The target was a deoxynucleotide monophosphate kinase from Colwellvirinae: MANVLILNAPAGAGKDTIADILSEEFGYHQDQFKKPMFDMAIAMSGMTETAFMQAYNNRDEKEAKQSHLGGLSYRELMIKISEEFVKPLLGKDSFGSLASARCRNRDYEAIWGGVNIIFSDGGFIEETDKLHKDGHSVTVCRLHRDGYSFEGDSRDYIYPALYESFDIHLEEGNPSKAVNSIRCKLYDKRG

The starting design was a 63-residue minibinder: SNPAGMPESANKFRLAFLKFLNAFEAEVRRMLKEPKAKASPMARRGLEKFVEILLELREGMNR

Folding the sequences together gives this model.
């Protein structure tokens, strides 16, 4: 059984900085629900992961049609993999199921078990519910920063009914304070 | 086998789903041999990666 922390935050709010600190300083293994889609898209593109992610993270390149992607943009390829291939075959909660398997494999491979895993891309209740249903210890941390919202995003804030969640408000230039608050909340929830 | 010691009904569902995954993997491998897949390197690479993802899912379900 893995200990899973889900960061649920708008794009640009600071979730990646929080995940990096928890990974580098506190031993969390980073993962993403979207990992299988990226893996498939990278393979289909024939590109290296680094080159693919650089293009995908570039605002203009992400939206431009690409002949090497069968005439699709990077964004369109990712959506096609998700909505026209993976979900129709494996179900609406498929990315949760795939994430759960990765969590279980990582926990099995650990000498002591009880590994800490952090997902930085939380935003769909179906995915986090699947992790809980499969027996992982799941906590959702909703991150808030003034001026950031889920406008234009398919994700949203999630409020699990059957497992722990809490809210953390981010301060400009002080990610360590947020990390400390998260760790305190996790200790209080577990104890 | 019942690696998690789960209730018998839940284990029967897990075993049925594992049989489904095995059949689906076999179908993907069959599609990879079709002339259309050989003519589309993009589709071939995608399907090969998907088989790897399905094997990872199967492994996790067996743990």
């Amino acid at each position: 059984m893995a200990n899973v922390l889900i960061l649920n935050a708008p794009a640009g709010a600071g979730k990646d900085t929080i995940a990096d600190i928890l990974s580098e300083e506190f031993g969390y293994h980073q993962d993403q629900f979207k990992k299988p889609m990226f893996d498939m898209a990278i393979a289909m593109s024939g590109m290296t992961e680094t080159a693919f992610m650089q293009a995908y993270n570039n605002r203009d390149e992400k939206e431009a049609k690409q002949s090497h992607l069968g005439g699709l943009s990077y964004r369109e390829l990712m959506i096609k993999i998700s909505e026209e291939f993976v979900k129709p075959l494996l179900g609406k909660d498929s990315f949760g199921s795939l994430a759960s398997a990765r969590c279980r494999n990582r926990d099995y491979e650990a000498i002591w078990g009880g590994v800490n895993i952090i997902f930085s891309d939380g935003g769909f209740i179906e995915e986090t519910d699947k992790l809980h249903k499969d027996g992982h210890s799941v906590t959702v941390c909703r991150l808030h920063r003034d001026g950031y919202s889920f406008e234009g995003d398919s994700r949203d804030y999630i409020y699990p009914a059957l497992y722990e969640s809490f809210d953390i408000h981010l301060e400009e230039g002080n990610p360590s304070k947020a990390v400390n608050s998260i760790r305190c909340k996790l200790y209080d929830k577990r104890g | 086998s019942n690696p998690a010691g789960m209730p018998e009904s839940a284990n029967k569902f897990r075993l049925a789903f594992l049989k489904f995954l095995n059949a689906f993997e076999a179908e993907v491998r069959r599609m990879l041999k079709e002339p259309k897949a050989k003519a589309s390197p993009m589709a071939r690479r995608g399907l090969e990666k998907f088989v790897e993802i399905l094997l990872e899912l199967r492994e996790g379900m067996n743990r």

The site was largely helical. Binder helix 3 lay across a hydrophobic surface that included target Met40, Met44, Phe85, Leu89, Leu90 and Leu98, and ended beside the polar target residues Arg104 and Asn105. All structures and binding effects described here were computed, and none was measured. Each variant was compared with the baseline, the best design up to that point.

The first mutation, p.Phe50Met, replaced a binder ring nestled among target Met40, Phe85, Leu89 and Leu90. The predicted verdict was a large loss. No reliable pose emerged, but a flexible methionine plausibly filled this hydrophobic patch less well than a broad, rigid ring.

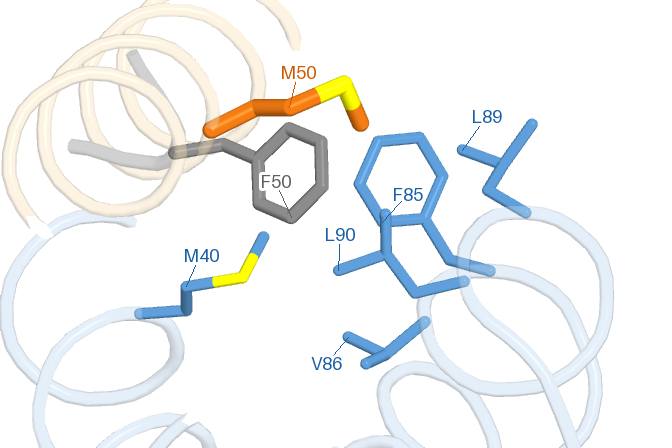
Mutation p.Phe50Met overlaid on the baseline pose, with the old side chain gray, the new one orange, and target Met40, Phe85, Leu89 and Leu90 blue. Dashes in these pictures mark polar contacts in a single prediction; only those that persist from model to model count as bonds in the text.

Mutation p.Glu59Leu removed a glutamate that rested against target Asn105. Predicted affinity fell sharply. The complex could not be modelled with confidence, though leucine was probably a poor match for such polar surroundings.

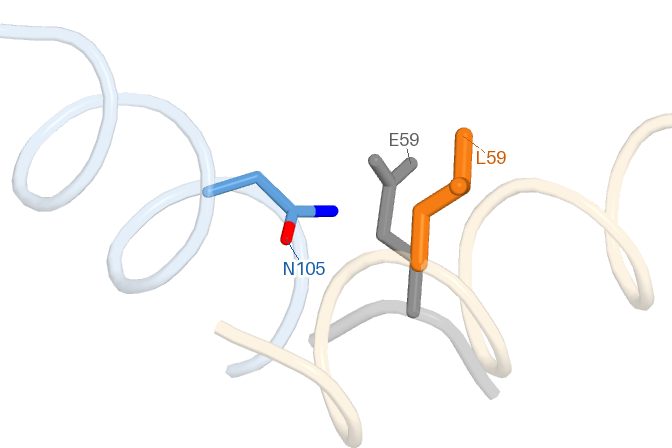
Mutation p.Glu59Leu overlaid on the baseline pose, beside target Asn105.

Mutation p.Glu56Ser shortened a residue that touched target Arg102 and made a backbone hydrogen bond to target Asn105. In simulations of the complex, this variant was predicted to bind far less favorably than the baseline. Its placement was uncertain, but serine may have lacked the reach and negative charge to complement the arginine.

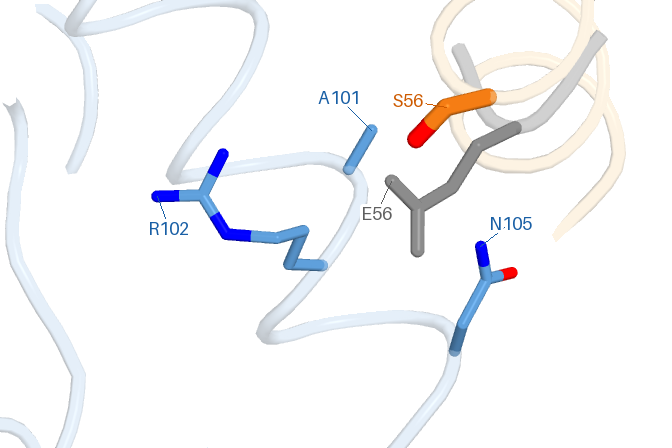
Mutation p.Glu56Ser overlaid on the baseline pose, near target Arg102 and Asn105.

In p.Leu57Tyr, a leucine lying against target Leu98 became aromatic. The variant was predicted to be a much weaker binder than the baseline. With no dependable structure, crowding by the larger ring remained only a possible explanation.

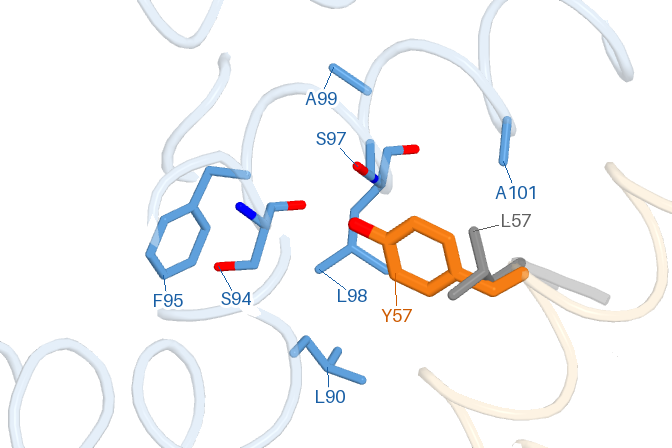
Mutation p.Leu57Tyr overlaid on the baseline pose, near target Ser94, Ser97, Leu98 and Ala101.

Mutation p.Leu47Arg put a charge where leucine had met target Phe85. Against this target, the variant was computed to be a far worse binder. Its contacts could not be assigned, but arginine probably substituted poorly for a compact hydrophobic partner to the ring.

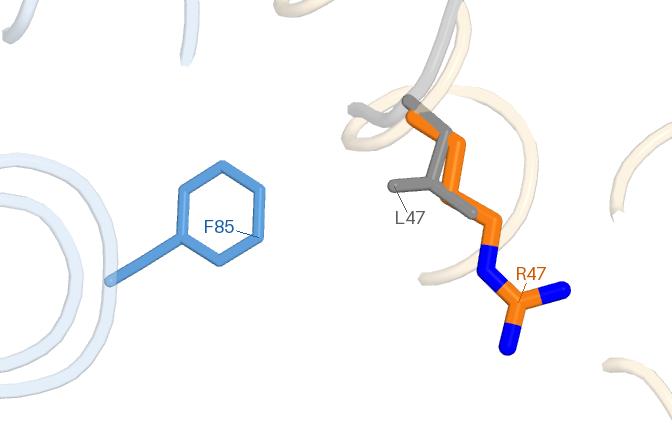
Mutation p.Leu47Arg overlaid on the baseline pose, beside target Phe85.

Mutation p.Met42Arg replaced a methionine that leaned on target Met44 and Leu69. The computed verdict was a heavy loss. No trustworthy pose was obtained, although stripping water from a charged group between these nonpolar residues would likely have been costly.

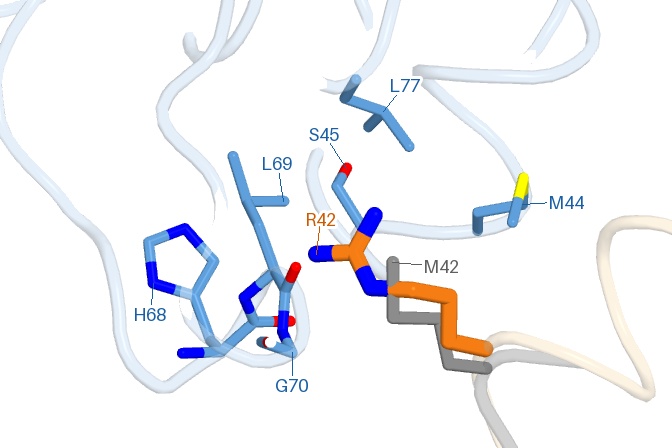
Mutation p.Met42Arg overlaid on the baseline pose, near target Met44 and Leu69.

Mutation p.Phe50Leu offered a branched aliphatic side chain to the ring's partners, target Met40, Phe85, Leu89 and Leu90. Modelled affinity went steeply down. The geometry was unresolved, but together with the methionine variant this suggested that hydrophobicity alone could not replace phenylalanine's size and shape.

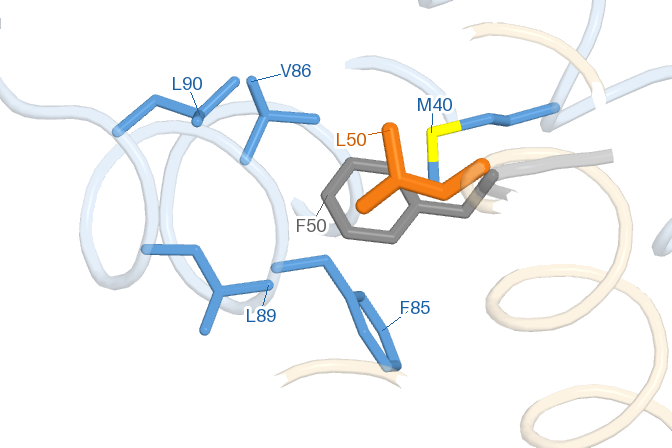
Mutation p.Phe50Leu among target Met40, Phe85, Val86, Leu89 and Leu90.

The next variant combined p.Gly46Lys with p.Glu59Leu. The glycine had grazed target Met40 and Met44, and the glutamate had touched target Asn105. In simulations, this variant was predicted to bind much less favorably than the baseline and had no convincing pose. Because p.Glu59Leu was already damaging alone, the lysine's effect could not be separated.

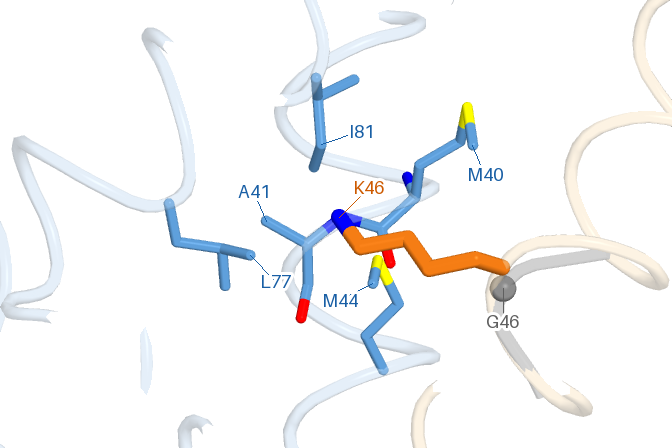
Mutation p.Gly46Lys overlaid on the baseline pose, near target Met40 and Met44.

Mutations p.Phe13Glu and p.Phe20Lys together replaced two rings on binder helix 1, neither in steady contact with the target. This variant was predicted to be a stronger binder and became the baseline. Binder Glu13 formed a salt bridge with target Lys130, despite the like charge of nearby target Asp134, while binder Lys20 only brushed target Leu90. The pose shifted, bringing binder Phe17 onto target Ser97 and drawing binder Phe50 off target Leu89 and Leu90. The new charge pair may have helped, but neither mutation was tested alone.

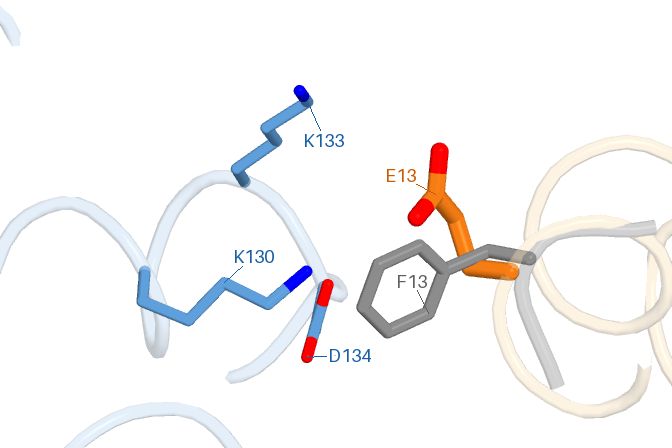
Mutation p.Phe13Glu near target Lys130, Lys133 and Asp134, with the old binder overlaid on the new pose.

Mutation p.Leu57Ala trimmed a leucine that now touched target Ala101 and Arg102, with a backbone hydrogen bond to target Asn105. Against the target, the variant was a better predicted binder, and the mutation was carried forward. Alanine only skimmed target Leu98 and Ala101, but binder Ala10 reached target Lys133, and binder Phe17 gained target Leu90 and Ser94. A small residue here probably let helix 1 settle more closely, consistent with the earlier tyrosine result.

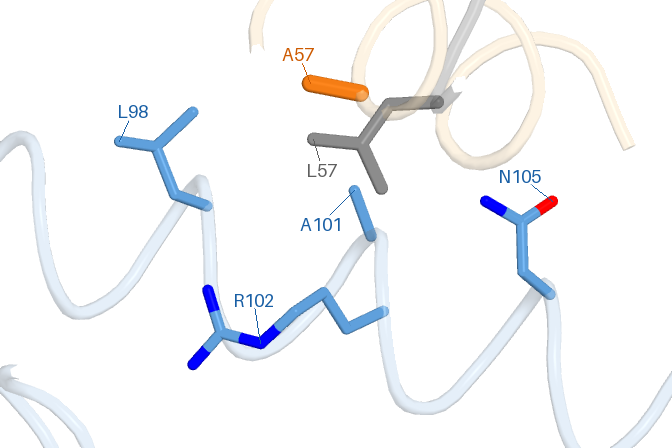
Mutation p.Leu57Ala near target Leu98, Ala101, Arg102 and Asn105.

Mutation p.Ala57Arg then placed a long side chain at that light contact with target Leu98 and Ala101. The predicted verdict was a large loss. Arginine lay against target Ser97, Leu98 and Ala101 and hydrogen-bonded to the serine's backbone, but approached the positive target Lys130. Helix 1 lost packing with target Lys133 and Ser94, so bulk and repulsion apparently outweighed the added contacts.

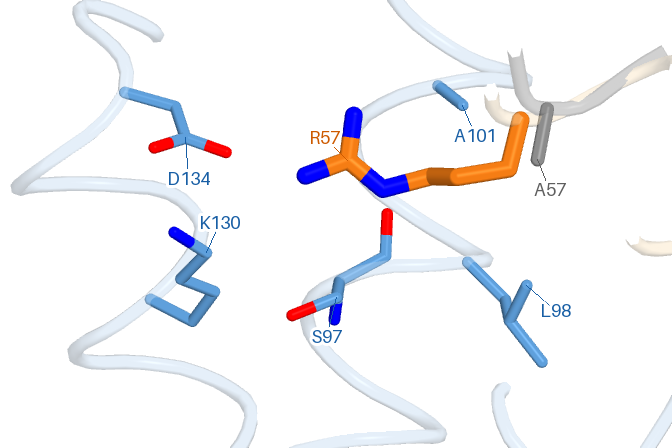
Mutation p.Ala57Arg near target Ser97, Leu98, Ala101 and Lys130.

Mutations p.Arg45Ile and p.Arg63Trp came together. Binder Arg45 had lain against target Ala43 and Met44 and hydrogen-bonded to their backbone. Binder Arg63 had touched target Arg104 and Tyr108, with a hydrogen bond to target Asn105 and a salt bridge to target Glu109. Predicted affinity went down. Isoleucine kept only the contact with target Ala43, and tryptophan found no steady partner. Lost polar interactions at either position could have been responsible.

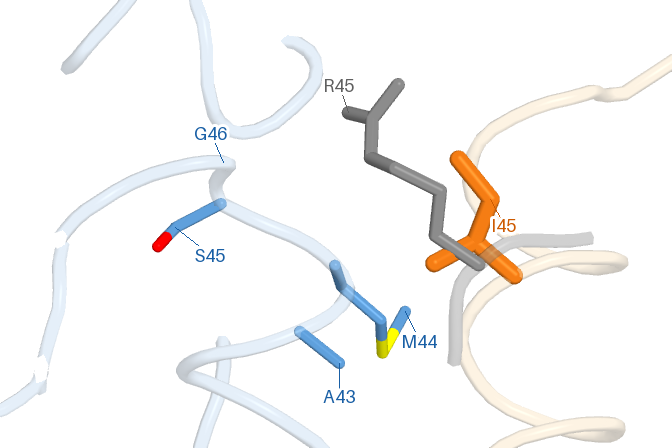
Mutation p.Arg45Ile beside target Ala43 and Met44.

Mutation p.Ile53Phe enlarged a residue resting on target Pro36. In simulations, the variant was predicted to bind less favorably than the baseline. The ring retained that contact and added target Leu98 and Arg102, so the contacts did not explain the decline.

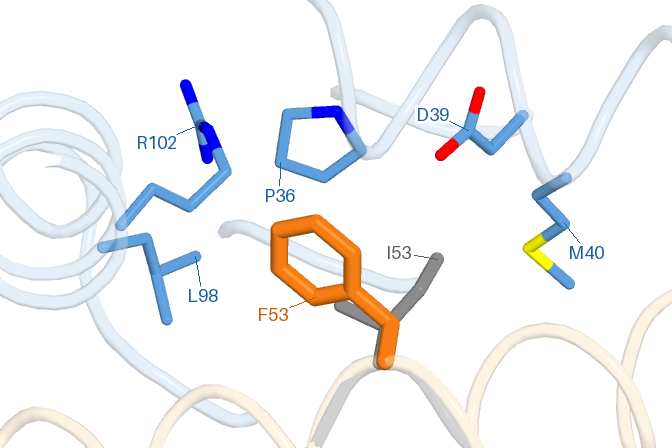
Mutation p.Ile53Phe near target Pro36, Leu98 and Arg102.

Mutation p.Arg63Glu reversed the charge of the binder's last residue, which had engaged target Arg104, Asn105, Tyr108 and Glu109. The variant was expected to be a weaker binder than the baseline. Glutamate merely grazed the tyrosine, and the hydrogen bond and salt bridge disappeared. Like tryptophan, it lacked the positive charge that seemed to suit target Glu109.

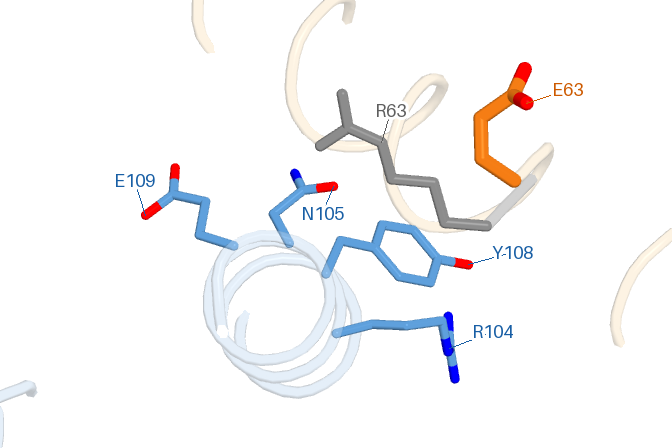
Mutation p.Arg63Glu near target Arg104, Asn105, Tyr108 and Glu109.

Mutation p.Leu47Thr made a partner of target Phe85 smaller and more polar. Against the target, this variant was modelled as a far worse binder. Threonine held no steady contact, and binder Val28 and Met31 also lost the same ring. With the arginine result, this suggested that leucine supported a hydrophobic cluster there.

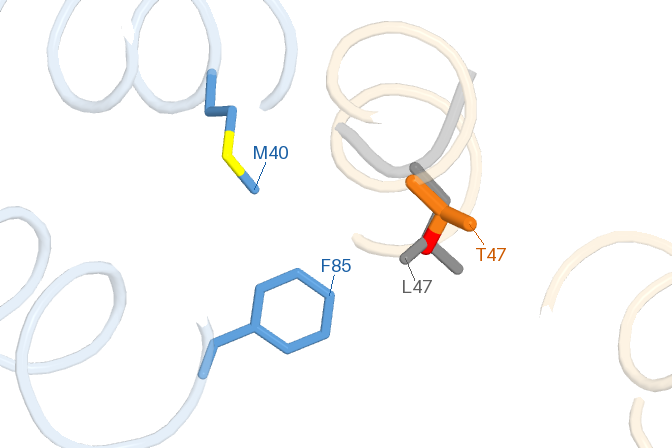
Mutation p.Leu47Thr near target Met40 and Phe85.

Mutation p.Phe24Ala removed a helix 1 ring that touched target Phe85, Leu89 and Leu90. The predicted verdict was a gain, and the variant became the baseline. Alanine kept only target Leu90, but binder Phe50 regained target Leu89 and Leu90, and binder Lys49 regained target Met40. The two binder rings may have been competing for one surface.

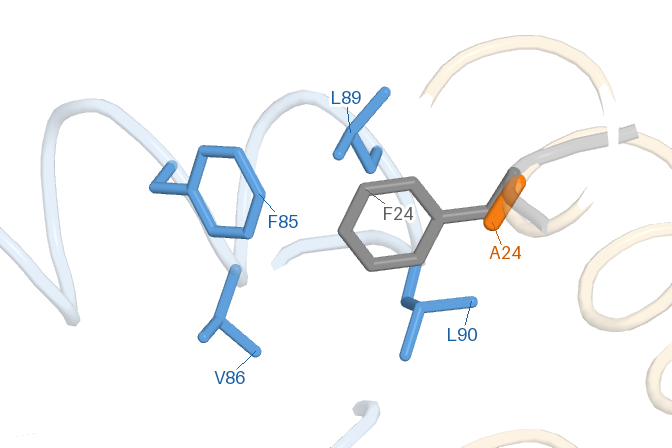
Mutation p.Phe24Ala near target Phe85, Leu89 and Leu90.

Mutation p.Met61Leu exchanged the hydrophobic residue lying on target Ala101. Computed affinity was essentially flat, and the baseline kept methionine. Leucine made the same contact, suggesting that either side chain could serve.

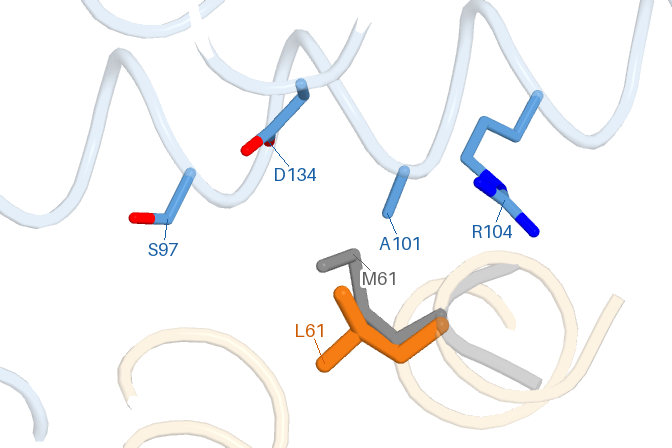
Mutation p.Met61Leu near target Ser97, Ala101 and Arg104.

Mutation p.Leu54Pro replaced a helix 3 leucine in contact with target Leu90. In simulations of the complex, the variant was computed to bind less favorably than the baseline. Proline made no lasting contact and, having no backbone amide hydrogen, may also have disturbed the helix.

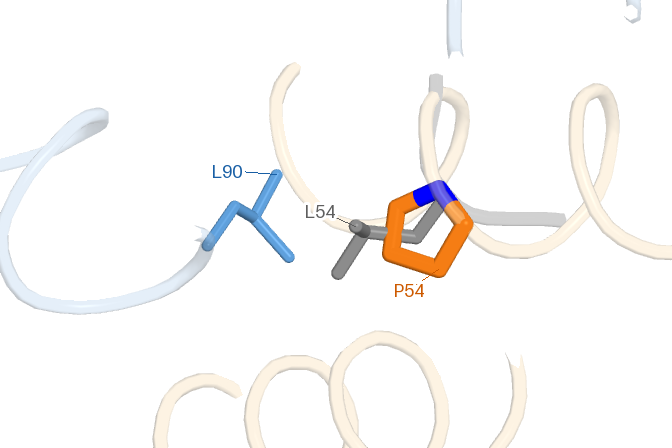
Mutation p.Leu54Pro beside target Leu90.

The best design carried p.Phe13Glu, p.Phe20Lys, p.Phe24Ala and p.Leu57Ala. It had a confidently modelled interface and was predicted to bind far better than the start.

Its sequence was: SNPAGMPESANKERLAFLKKLNAAEAEVRRMLKEPKAKASPMARRGLEKFVEILLEAREGMNR

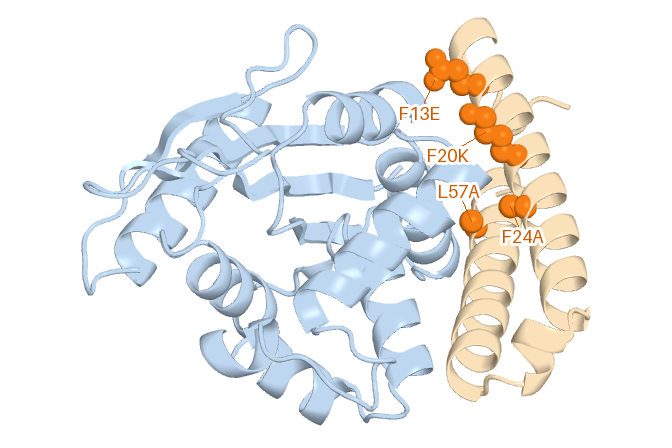
The final complex, with the target pale blue, the binder pale orange and side chains differing from the start as orange spheres.

The predictions favored a hydrophobic center on binder helix 3: an aromatic Phe50 among target Met40, Phe85, Val86, Leu89 and Leu90, flanked by binder Met42, Leu47, Ile53 and Leu54. Around it they favored charged side chains, with binder Arg45 reaching the target backbone, binder Arg63 pairing with target Glu109, and binder Glu56 and Glu59 retained at the polar end. Binder Glu13, introduced together with Lys20, paired with target Lys130 and Lys133.

At binder positions 24 and 57 the predictions preferred alanine, apparently because it left room for other residues to pack, while position 61 accepted methionine or leucine. They disfavored bulk at 57, a ring at 53, proline at 54, smaller side chains at 50, charge or polarity in place of the hydrophobic residues at 42 and 47, and charge reversal at 63.